Designing a minibinder against a Rhizobium GFA family protein

How does a small helical protein hold on to a surface made largely of loops, where greasy side chains lie among charged ones and bare stretches of backbone? Covering the greasy parts is favorable, but every polar group covered along with them loses water and needs a new partner. That was the problem posed by our target, a GFA family protein from Rhizobium rosettiformans.

The target sequence was: MTKLSELQGVRRLRGGCMCGAVAYEITDRFLYAMNCHCSKCRRTTGSAFKPIAGVAVEDFAVTAGSEALFRHGDPEGIHDMHCRTCGSLIYSWIAENGSVKVHVPMGTLSDPPSMKPSMHIFVGSKASWYEILDDLPQFEEFPD

The starting binder, 63 residues long, was: GKRHMSPEGMKKYYSAIAQAELNEALIEDKSYSKGMRDMFRRNLKVAQAQVKGFEAIMEALAQ

Predicted structure:
């Protein structure tokens, strides 16, 4: 069975770090998009939450500056990749249960994606100084 | 004369179609929780609405 995405190019979205040393592309075909309020996401971004685009590994590629990436975390498990020059979080590698997903902080995208965040997760760790004012579903952890 | 969607508009249309196709597959993937699959169902509806919106624009431009 041949899918449309196999017959023609799906839109590619560009992104990168603040200083321009690292660039990536992702296919405009996210597994999910969500706002994560967990304490790790807040600390790694310095933000009230991390707006995550979750993509399959084959839909993500560093297109420039891979040698400028700095890894924090478990190289064989879950880790974050930052630009070593400017500190921007570029992506997270989420290896678990025999599969890998890439989480891209959506603030680093230069092109508008088709999918926007559709929920808030880990709201039990939400920053006390931030109020969620939209009507999107909120979960204490992941939807179960 | 007839008008056409821009090349950028056509790429967004194809992306919405690809998104719908992906969500259709994800809804059937039992490795995800029920809650995650419910999210995929909601995202499918959004993608389908986007596809229909682009198709309506293309039809109107063709008049």
């Amino acid at each position: 069975m041949t899918k449309l995405s196999e017959l023609q190019g799906v839109r590619r979205l560009r992104g990168g770090c603040m200083c321009g040393a690292v660039a990536y592309e992702i296919t405009d075909r996210f597994l999910y998009a969500m706002n994560c309020h967990c304490s790790k996401c807040r600390r790694t971004t310095g933000s009230a939450f991390k707006p995550i685009a979750g993509v399959a590994v084959e839909d993500f590629a560093v297109t420039a500056g891979s040698e400028a990436l700095f890894r924090h975390g478990d190289p064989e498990g879950i880790h974050d990749m930052h630009c070593r020059t400017c500190g921007s979080l570029i992506y997270s590698w989420i290896a678990e249960n025999g599969s890998v997903k890439v989480h891209v902080p959506m603030g680093t995208l230069s092109d508008p994606p088709s999918m926007k965040p559709s929920m808030h997760i880990f709201v039990g760790s939400k920053a006390s100084w931030y109020e969620i004012l939209d009507d999107l579903p909120q979960f204490e952890e992941f939807p179960d | 004369g007839k008008r056409h969607m821009s090349p950028e508009g056509m790429k967004k249309y194809y992306s919405a179609i690809a998104q719908a196709e992906l969500n259709e597959a994800l809804i059937e993937d039992k490795s995800y929780s029920k809650g995650m699959r419910d999210m995929f169902r909601r995202n499918l509806k959004v993608a389908q609405a986007q596809v229909k919106g682009f198709e309506a624009i293309m039809e109107a431009l063709a008049q």

All structures and binding effects here were predicted, and experiments might show something different.

At the start, the binder's first helix lay along the target's N-terminal residues and the stretch from Asp28 to Leu31. Its connecting loop and second helix reached the target's Met115, Met119 and C-terminal tail. Each new design was made from the running best and compared with it.

The variant carrying L22I and Q50M was predicted to bind far less tightly than the starting design. Binder Leu22 had rested against target Arg29 and Leu31, and binder Gln50 had hydrogen bonded to the backbone of target Ser114. The variant could not be placed reliably. Isoleucine branches closer to the backbone than leucine, and methionine lacks glutamine's amide, so either mutation could have been responsible.

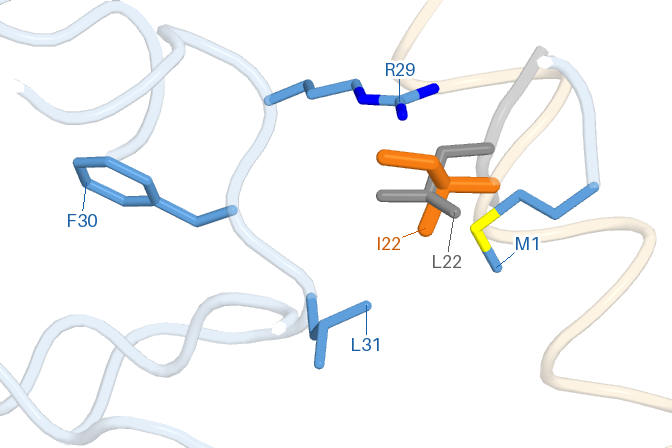
Binder mutation L22I, with the old side chain gray, the new one orange, and target Met1, Arg29, Phe30 and Leu31 blue. In every panel, a dashed line is a polar contact in that particular model; the description keeps to bonds found in a majority of the models.

G35E likely made a far poorer binder than the running best. Binder Gly35 had only grazed target Pro143 and Asp144, and with glutamate there no convincing complex emerged. Perhaps the tail needed the room that glycine left, or the new carboxylate repelled its acidic end.

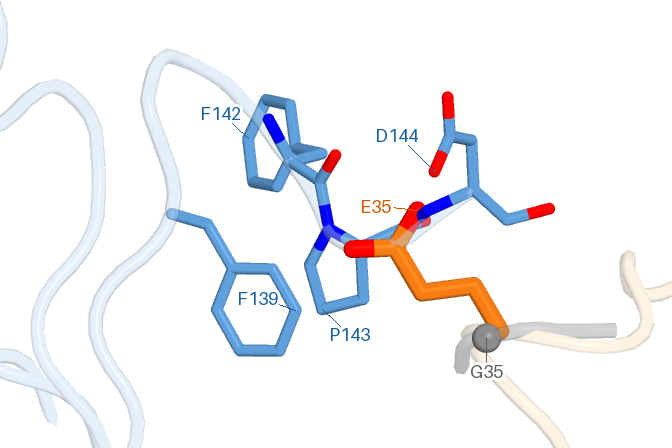
G35E laid onto the earlier design's pose, with target Phe139, Phe142, Pro143 and Asp144.

Introducing E21L brought a decline in predicted binding. Binder Glu21 had hydrogen bonded to the backbone of target Leu4, and the variant's position on the target was uncertain. A leucine side chain cannot accept that bond, which may have loosened the hold on the target's N-terminus.

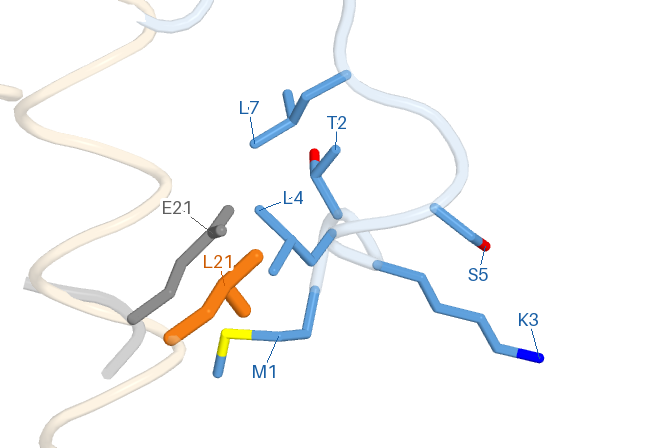
E21L beside the target's N-terminal residues, including Lys3, Leu4 and Ser5.

The design with S33F and Q50N was modelled as binding much less tightly than the running best. Binder Ser33 and Gln50 had hydrogen bonded to the backbone of target Pro143 and Ser114, respectively, and no dependable arrangement remained. Phenylalanine has no hydroxyl and asparagine has less reach than glutamine, so either bond, or both, may have failed.

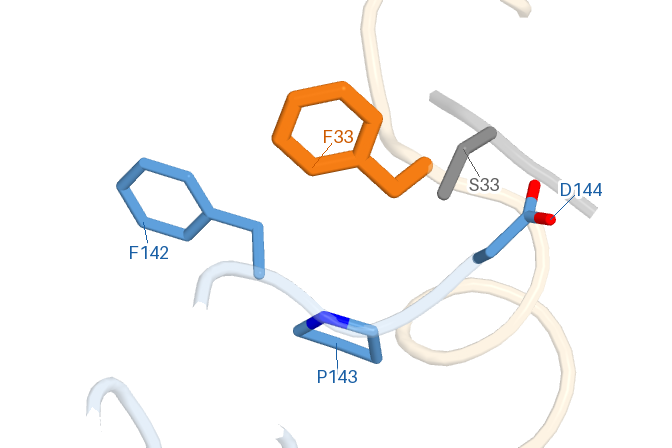
S33F with target Phe142, Pro143 and Asp144.

Y14H with D38E gave what was likely a far better binder than the running best. Binder Tyr14 had leaned on target Gln8, whereas His14 lay against Gly9 and Val10. Binder position 38 had no lasting contact in either form. Elsewhere, binder Gln19, Leu22 and Met36 gained target Arg29, Met1 and Met119, respectively, while binder Met39 left target Tyr32 and Met34. The smaller ring may have fitted the loop better, though the mutations were not tested separately. Both were carried forward.

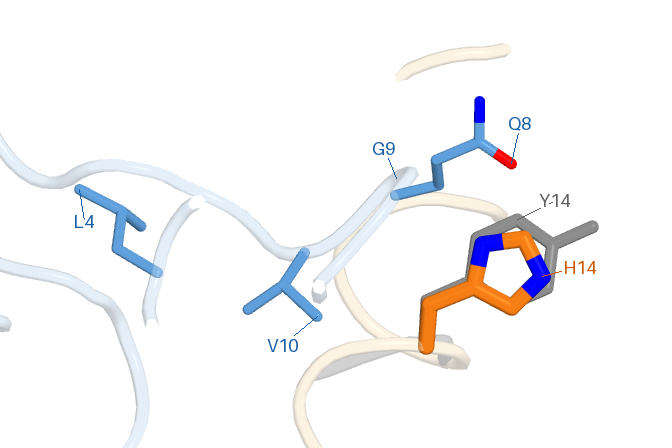
Y14H with target Leu4, Gln8, Gly9 and Val10.

Putting in H14Y and N43D produced a steep decline in computed binding. Binder His14 had touched target Gly9 and Val10, while binder Asn43 had touched target Met115 and hydrogen bonded to Ser118. The variant had no trustworthy placement. Either the return of the larger ring or the new charge at the interface could have explained this.

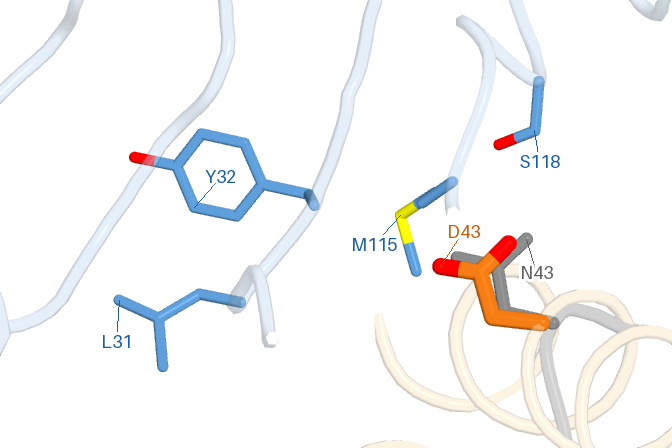
N43D laid onto the earlier design's pose, with target Leu31, Tyr32, Met115 and Ser118.

The I17L and R42K variant was expected to bind less tightly than the running best. Binder position 17 made no steady contact in either design, but binder Arg42 had lain against target Pro137, and lysine did not. Binder Lys12, Leu22 and Met36 also lost contacts, although Met39 regained its earlier ones. Arginine's broad, flat end may have suited the proline ring, but I17L could have contributed too.

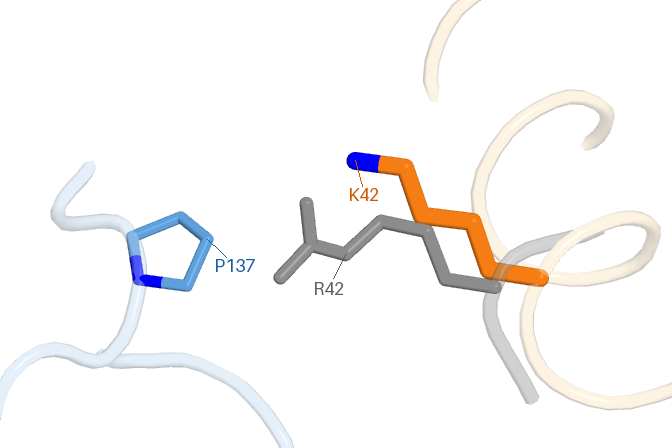
R42K with target Pro137.

L22H was likely a much poorer binder than the running best. Binder Leu22 had nestled among target Met1, Arg29 and Leu31, and the histidine version found no clear binding position. Those neighbors offer nonpolar surface, including the stem of the arginine, which a rigid, polar ring probably matched badly.

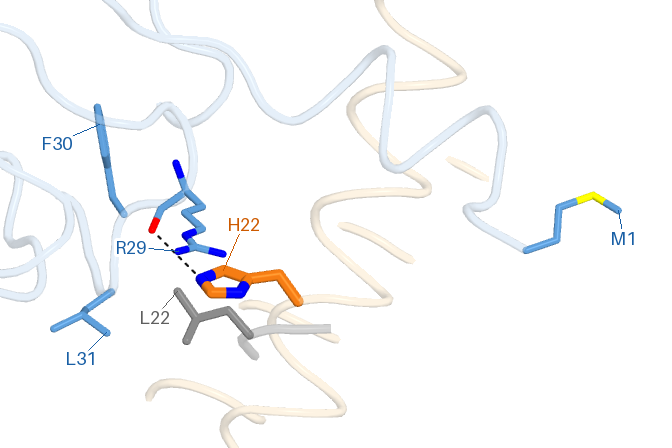
L22H with target Met1, Arg29, Phe30 and Leu31.

With A25E introduced, the result was an improvement in predicted binding. Neither alanine nor glutamate at binder position 25 kept a contact with the target, and binder Leu22 lost target Met1, so the contacts did not explain the gain. A longer-range attraction to basic target residues such as Lys3 was one possibility. This design became the running best, adding A25E to Y14H and D38E.

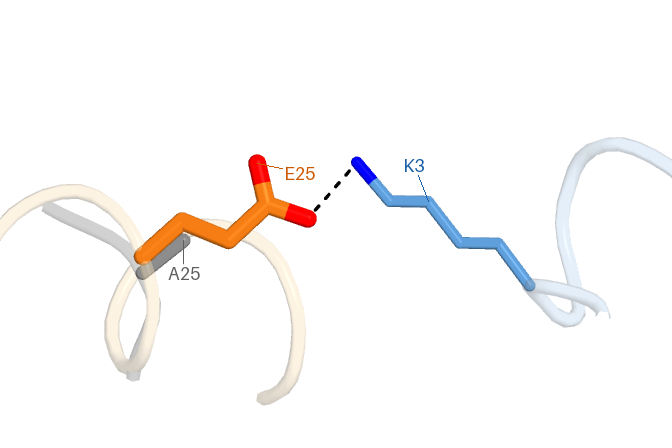
A25E with target Lys3.

The Q19S variant was predicted to hold the target far less tightly than the running best. Binder Gln19 had lain against target Arg29 and Met115 while hydrogen bonding to the backbone of Phe30. With serine, the complex became uncertain. Serine can form hydrogen bonds too, but it was probably too short to reach that backbone or fill the space.

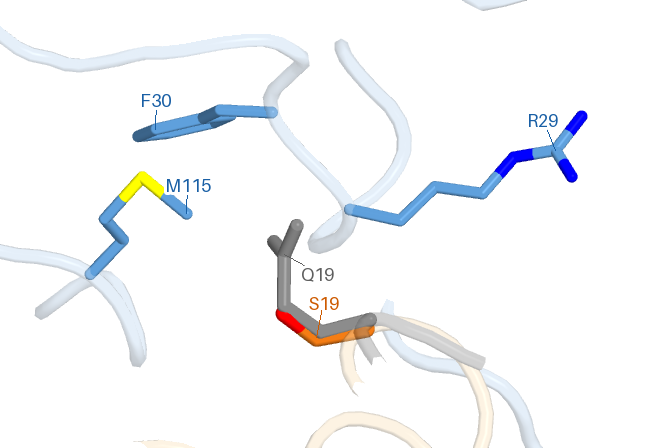
Q19S with target Arg29, Phe30 and Met115.

A18K together with L22F likely made a far poorer binder. Binder Lys18 kept alanine's contact with target Val10 and added Gly9, while binder Phe22 kept target Arg29 and Leu31 and added Phe30. However, the whole binder shifted. Its Ser15 gained a hydrogen bond to target Asp28, but its His14 left target Gly9 and Val10, and its Lys12 left Arg11. One or both larger side chains may have won local contacts at the expense of the overall fit.

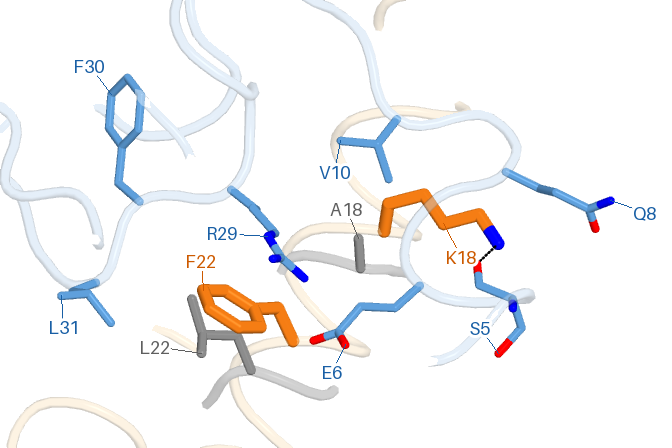
A18K and L22F with target residues including Val10, Arg29, Phe30 and Leu31.

Introducing N43D alone gave essentially no shift in predicted binding, and it was not kept. Like asparagine, binder Asp43 touched target Met115 and hydrogen bonded to Ser118, presumably because the side chains share a shape and can both accept a hydrogen bond. This pointed to H14Y as the cause of the earlier paired loss, although the binder had since acquired A25E.

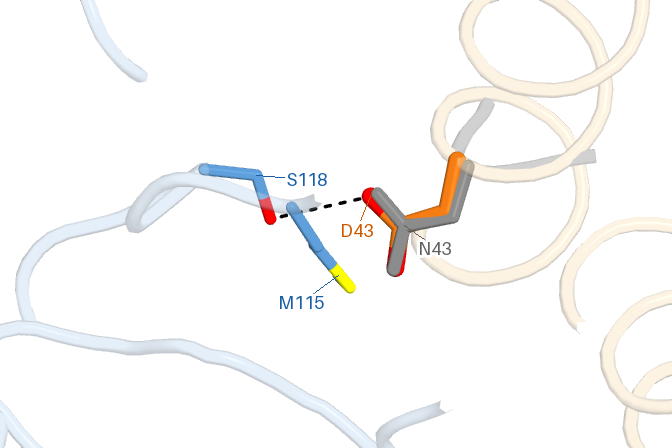
N43D with target Met115 and Ser118.

The L22A variant was computed to bind far less tightly than the running best. Where binder Leu22 had pressed against target Arg29 and Leu31, alanine only brushed Arg29 and Phe30. Despite some gains nearby, binder His14, Tyr32 and Ser33 lost target Val10, Lys101 and Asp144, respectively. Leucine's bulk seemed to help seat the whole interface.

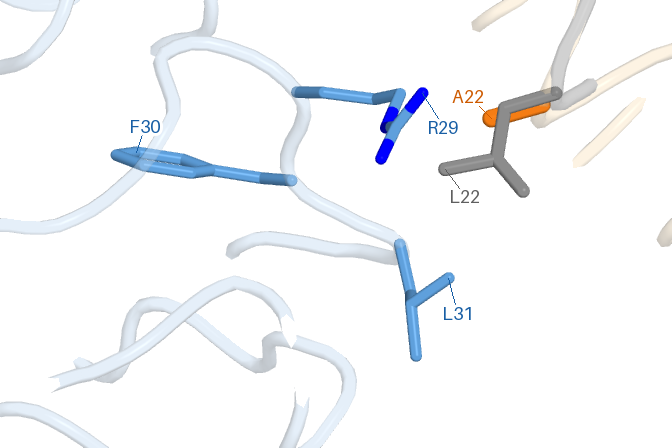
L22A with target Arg29, Phe30 and Leu31.

L26G likely left a poorer binder than the running best. Binder Leu26 had covered target Leu31, which glycine no longer did, and the contacts of binder Gln19, Leu22, Met36 and Met39 were rearranged. The cost may have come from lost hydrophobic contact, from glycine's tendency to destabilize a helix, or from both.

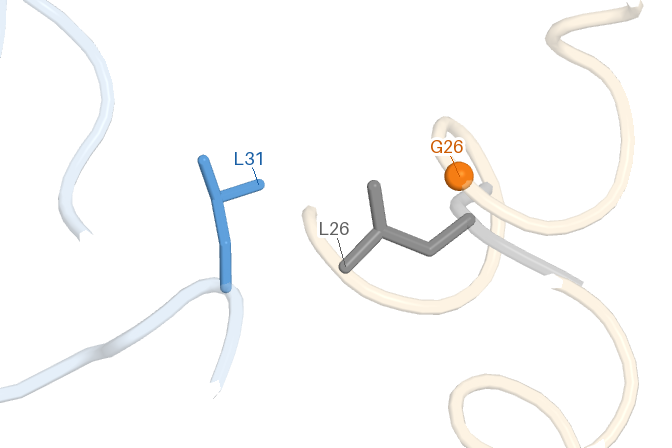
L26G with target Leu31.

Bringing in Q19F led to a large drop in expected binding. Binder Gln19 had bridged target Arg29, Phe30 and Met115, and the variant could not be positioned with confidence. Phenylalanine offered bulk without a hydrogen bonding group, and serine had offered such a group without length. Together they suggested that this position needed both reach and a polar tip.

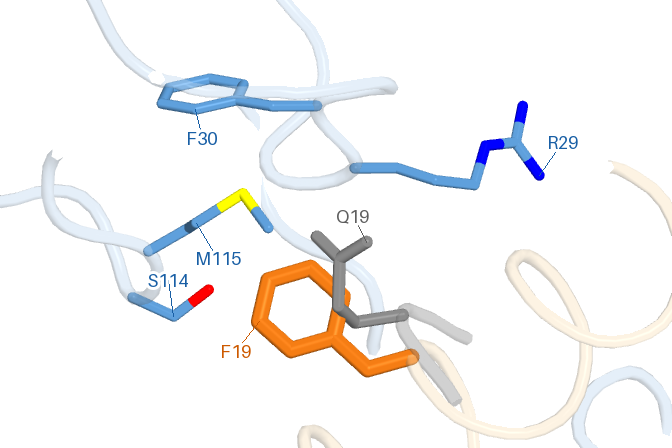
Q19F with target Arg29, Phe30, Ser114 and Met115.

The N23I variant was predicted to bind about as tightly as the running best, which stayed in place. Both side chains at binder position 23 only skimmed target Met115, so the added hydrophobic surface probably had little to cover. Binder His14 lost target Gly9 and binder Asn43 lost target Met115, without evident cost.

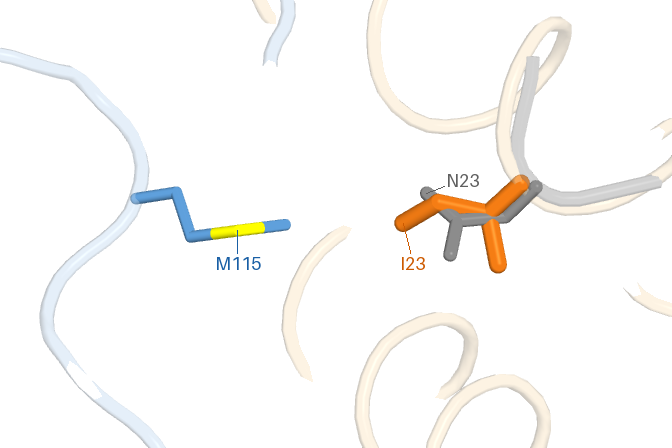
N23I with target Met115.

K34D with I57E was likely on par with the running best as a binder, and neither mutation was kept. Binder residue 34 made only glancing contact with target Asp144 before and after, and binder residue 57 had no stable partner on the target. Both probably faced enough solvent to tolerate a new negative charge.

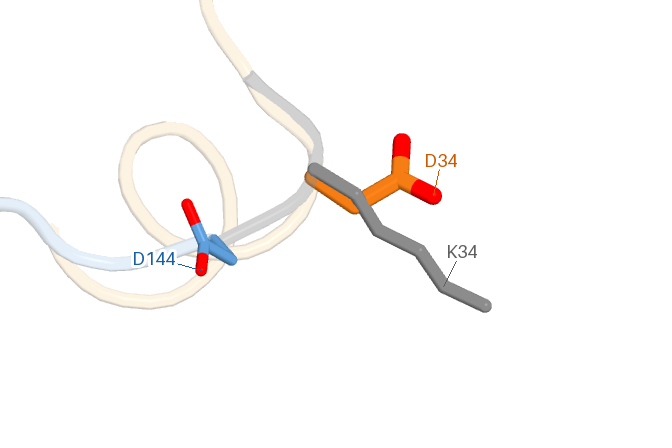
K34D with target Asp144.

Introducing L22Q and E25P caused a sharp decline in modelled binding. Binder Leu22 had sat against target Arg29 and Leu31, binder Glu25 had made no persistent contact, and the variant gave no reliable complex. Glutamine put a polar amide at a nonpolar contact, and proline can kink a helix, so either might have done the damage.

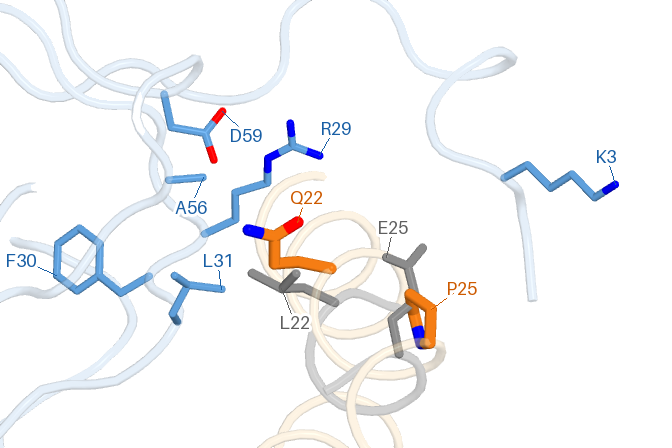
L22Q and E25P with target residues including Lys3, Arg29, Phe30 and Leu31.

The best design overall carried Y14H, D38E and A25E. It was predicted to bind far better than the start, and its interface was modelled with confidence.

Its sequence was: GKRHMSPEGMKKYHSAIAQAELNEELIEDKSYSKGMREMFRRNLKVAQAQVKGFEAIMEALAQ

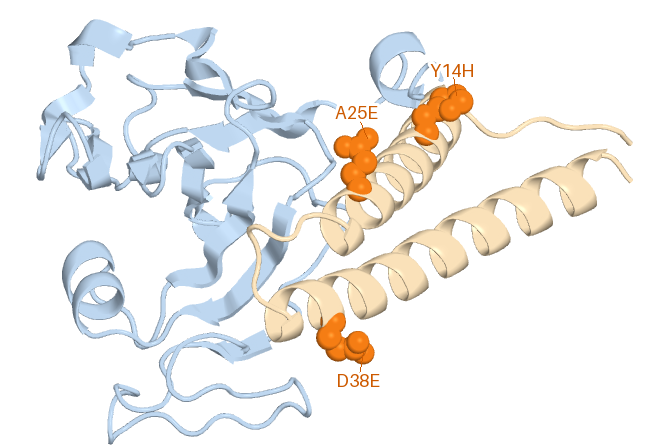
The whole final complex, with the target pale blue, the binder pale orange, and the side chains changed by Y14H, A25E and D38E as orange spheres.

So what did this target want? On the binder's first helix, the predictions favored a medium-sized hydrophobic side chain at position 22, where leucine met target Arg29 and Leu31 and every design replacing it fared far worse. They favored another leucine at binder position 26, also against target Leu31, and glutamine at binder position 19, long and polar enough to bond to the backbone of target Phe30. They preferred binder His14, beside target Gly9 and Val10, in company with binder Glu38, and they preferred binder Glu25 for reasons the contacts left open. In the starting binder, Glu21 also did better than leucine.

Along the binder's loop and second helix, the predictions favored keeping Gly35, whose backbone hydrogen bonded to that of target Asp144 in the final complex. Binder Ser33 and Gln50 supplied polar partners for the target's backbone, and binder Arg42 met target Pro137, although these were only ever changed alongside another mutation. Binder Met36 and Met39 covered target Met119 and Pro143 but were never varied. Binder position 43 accepted asparagine or aspartate, and positions 23, 34 and 57 tolerated the mutations tried.

The changes to avoid, on these predictions, were shrinking the binder's contact leucines, making position 22 polar, taking away either the reach or the amide of Gln19, and putting glutamate in place of Gly35. Added bulk that gained nearby contacts but moved the binder was disfavored as well.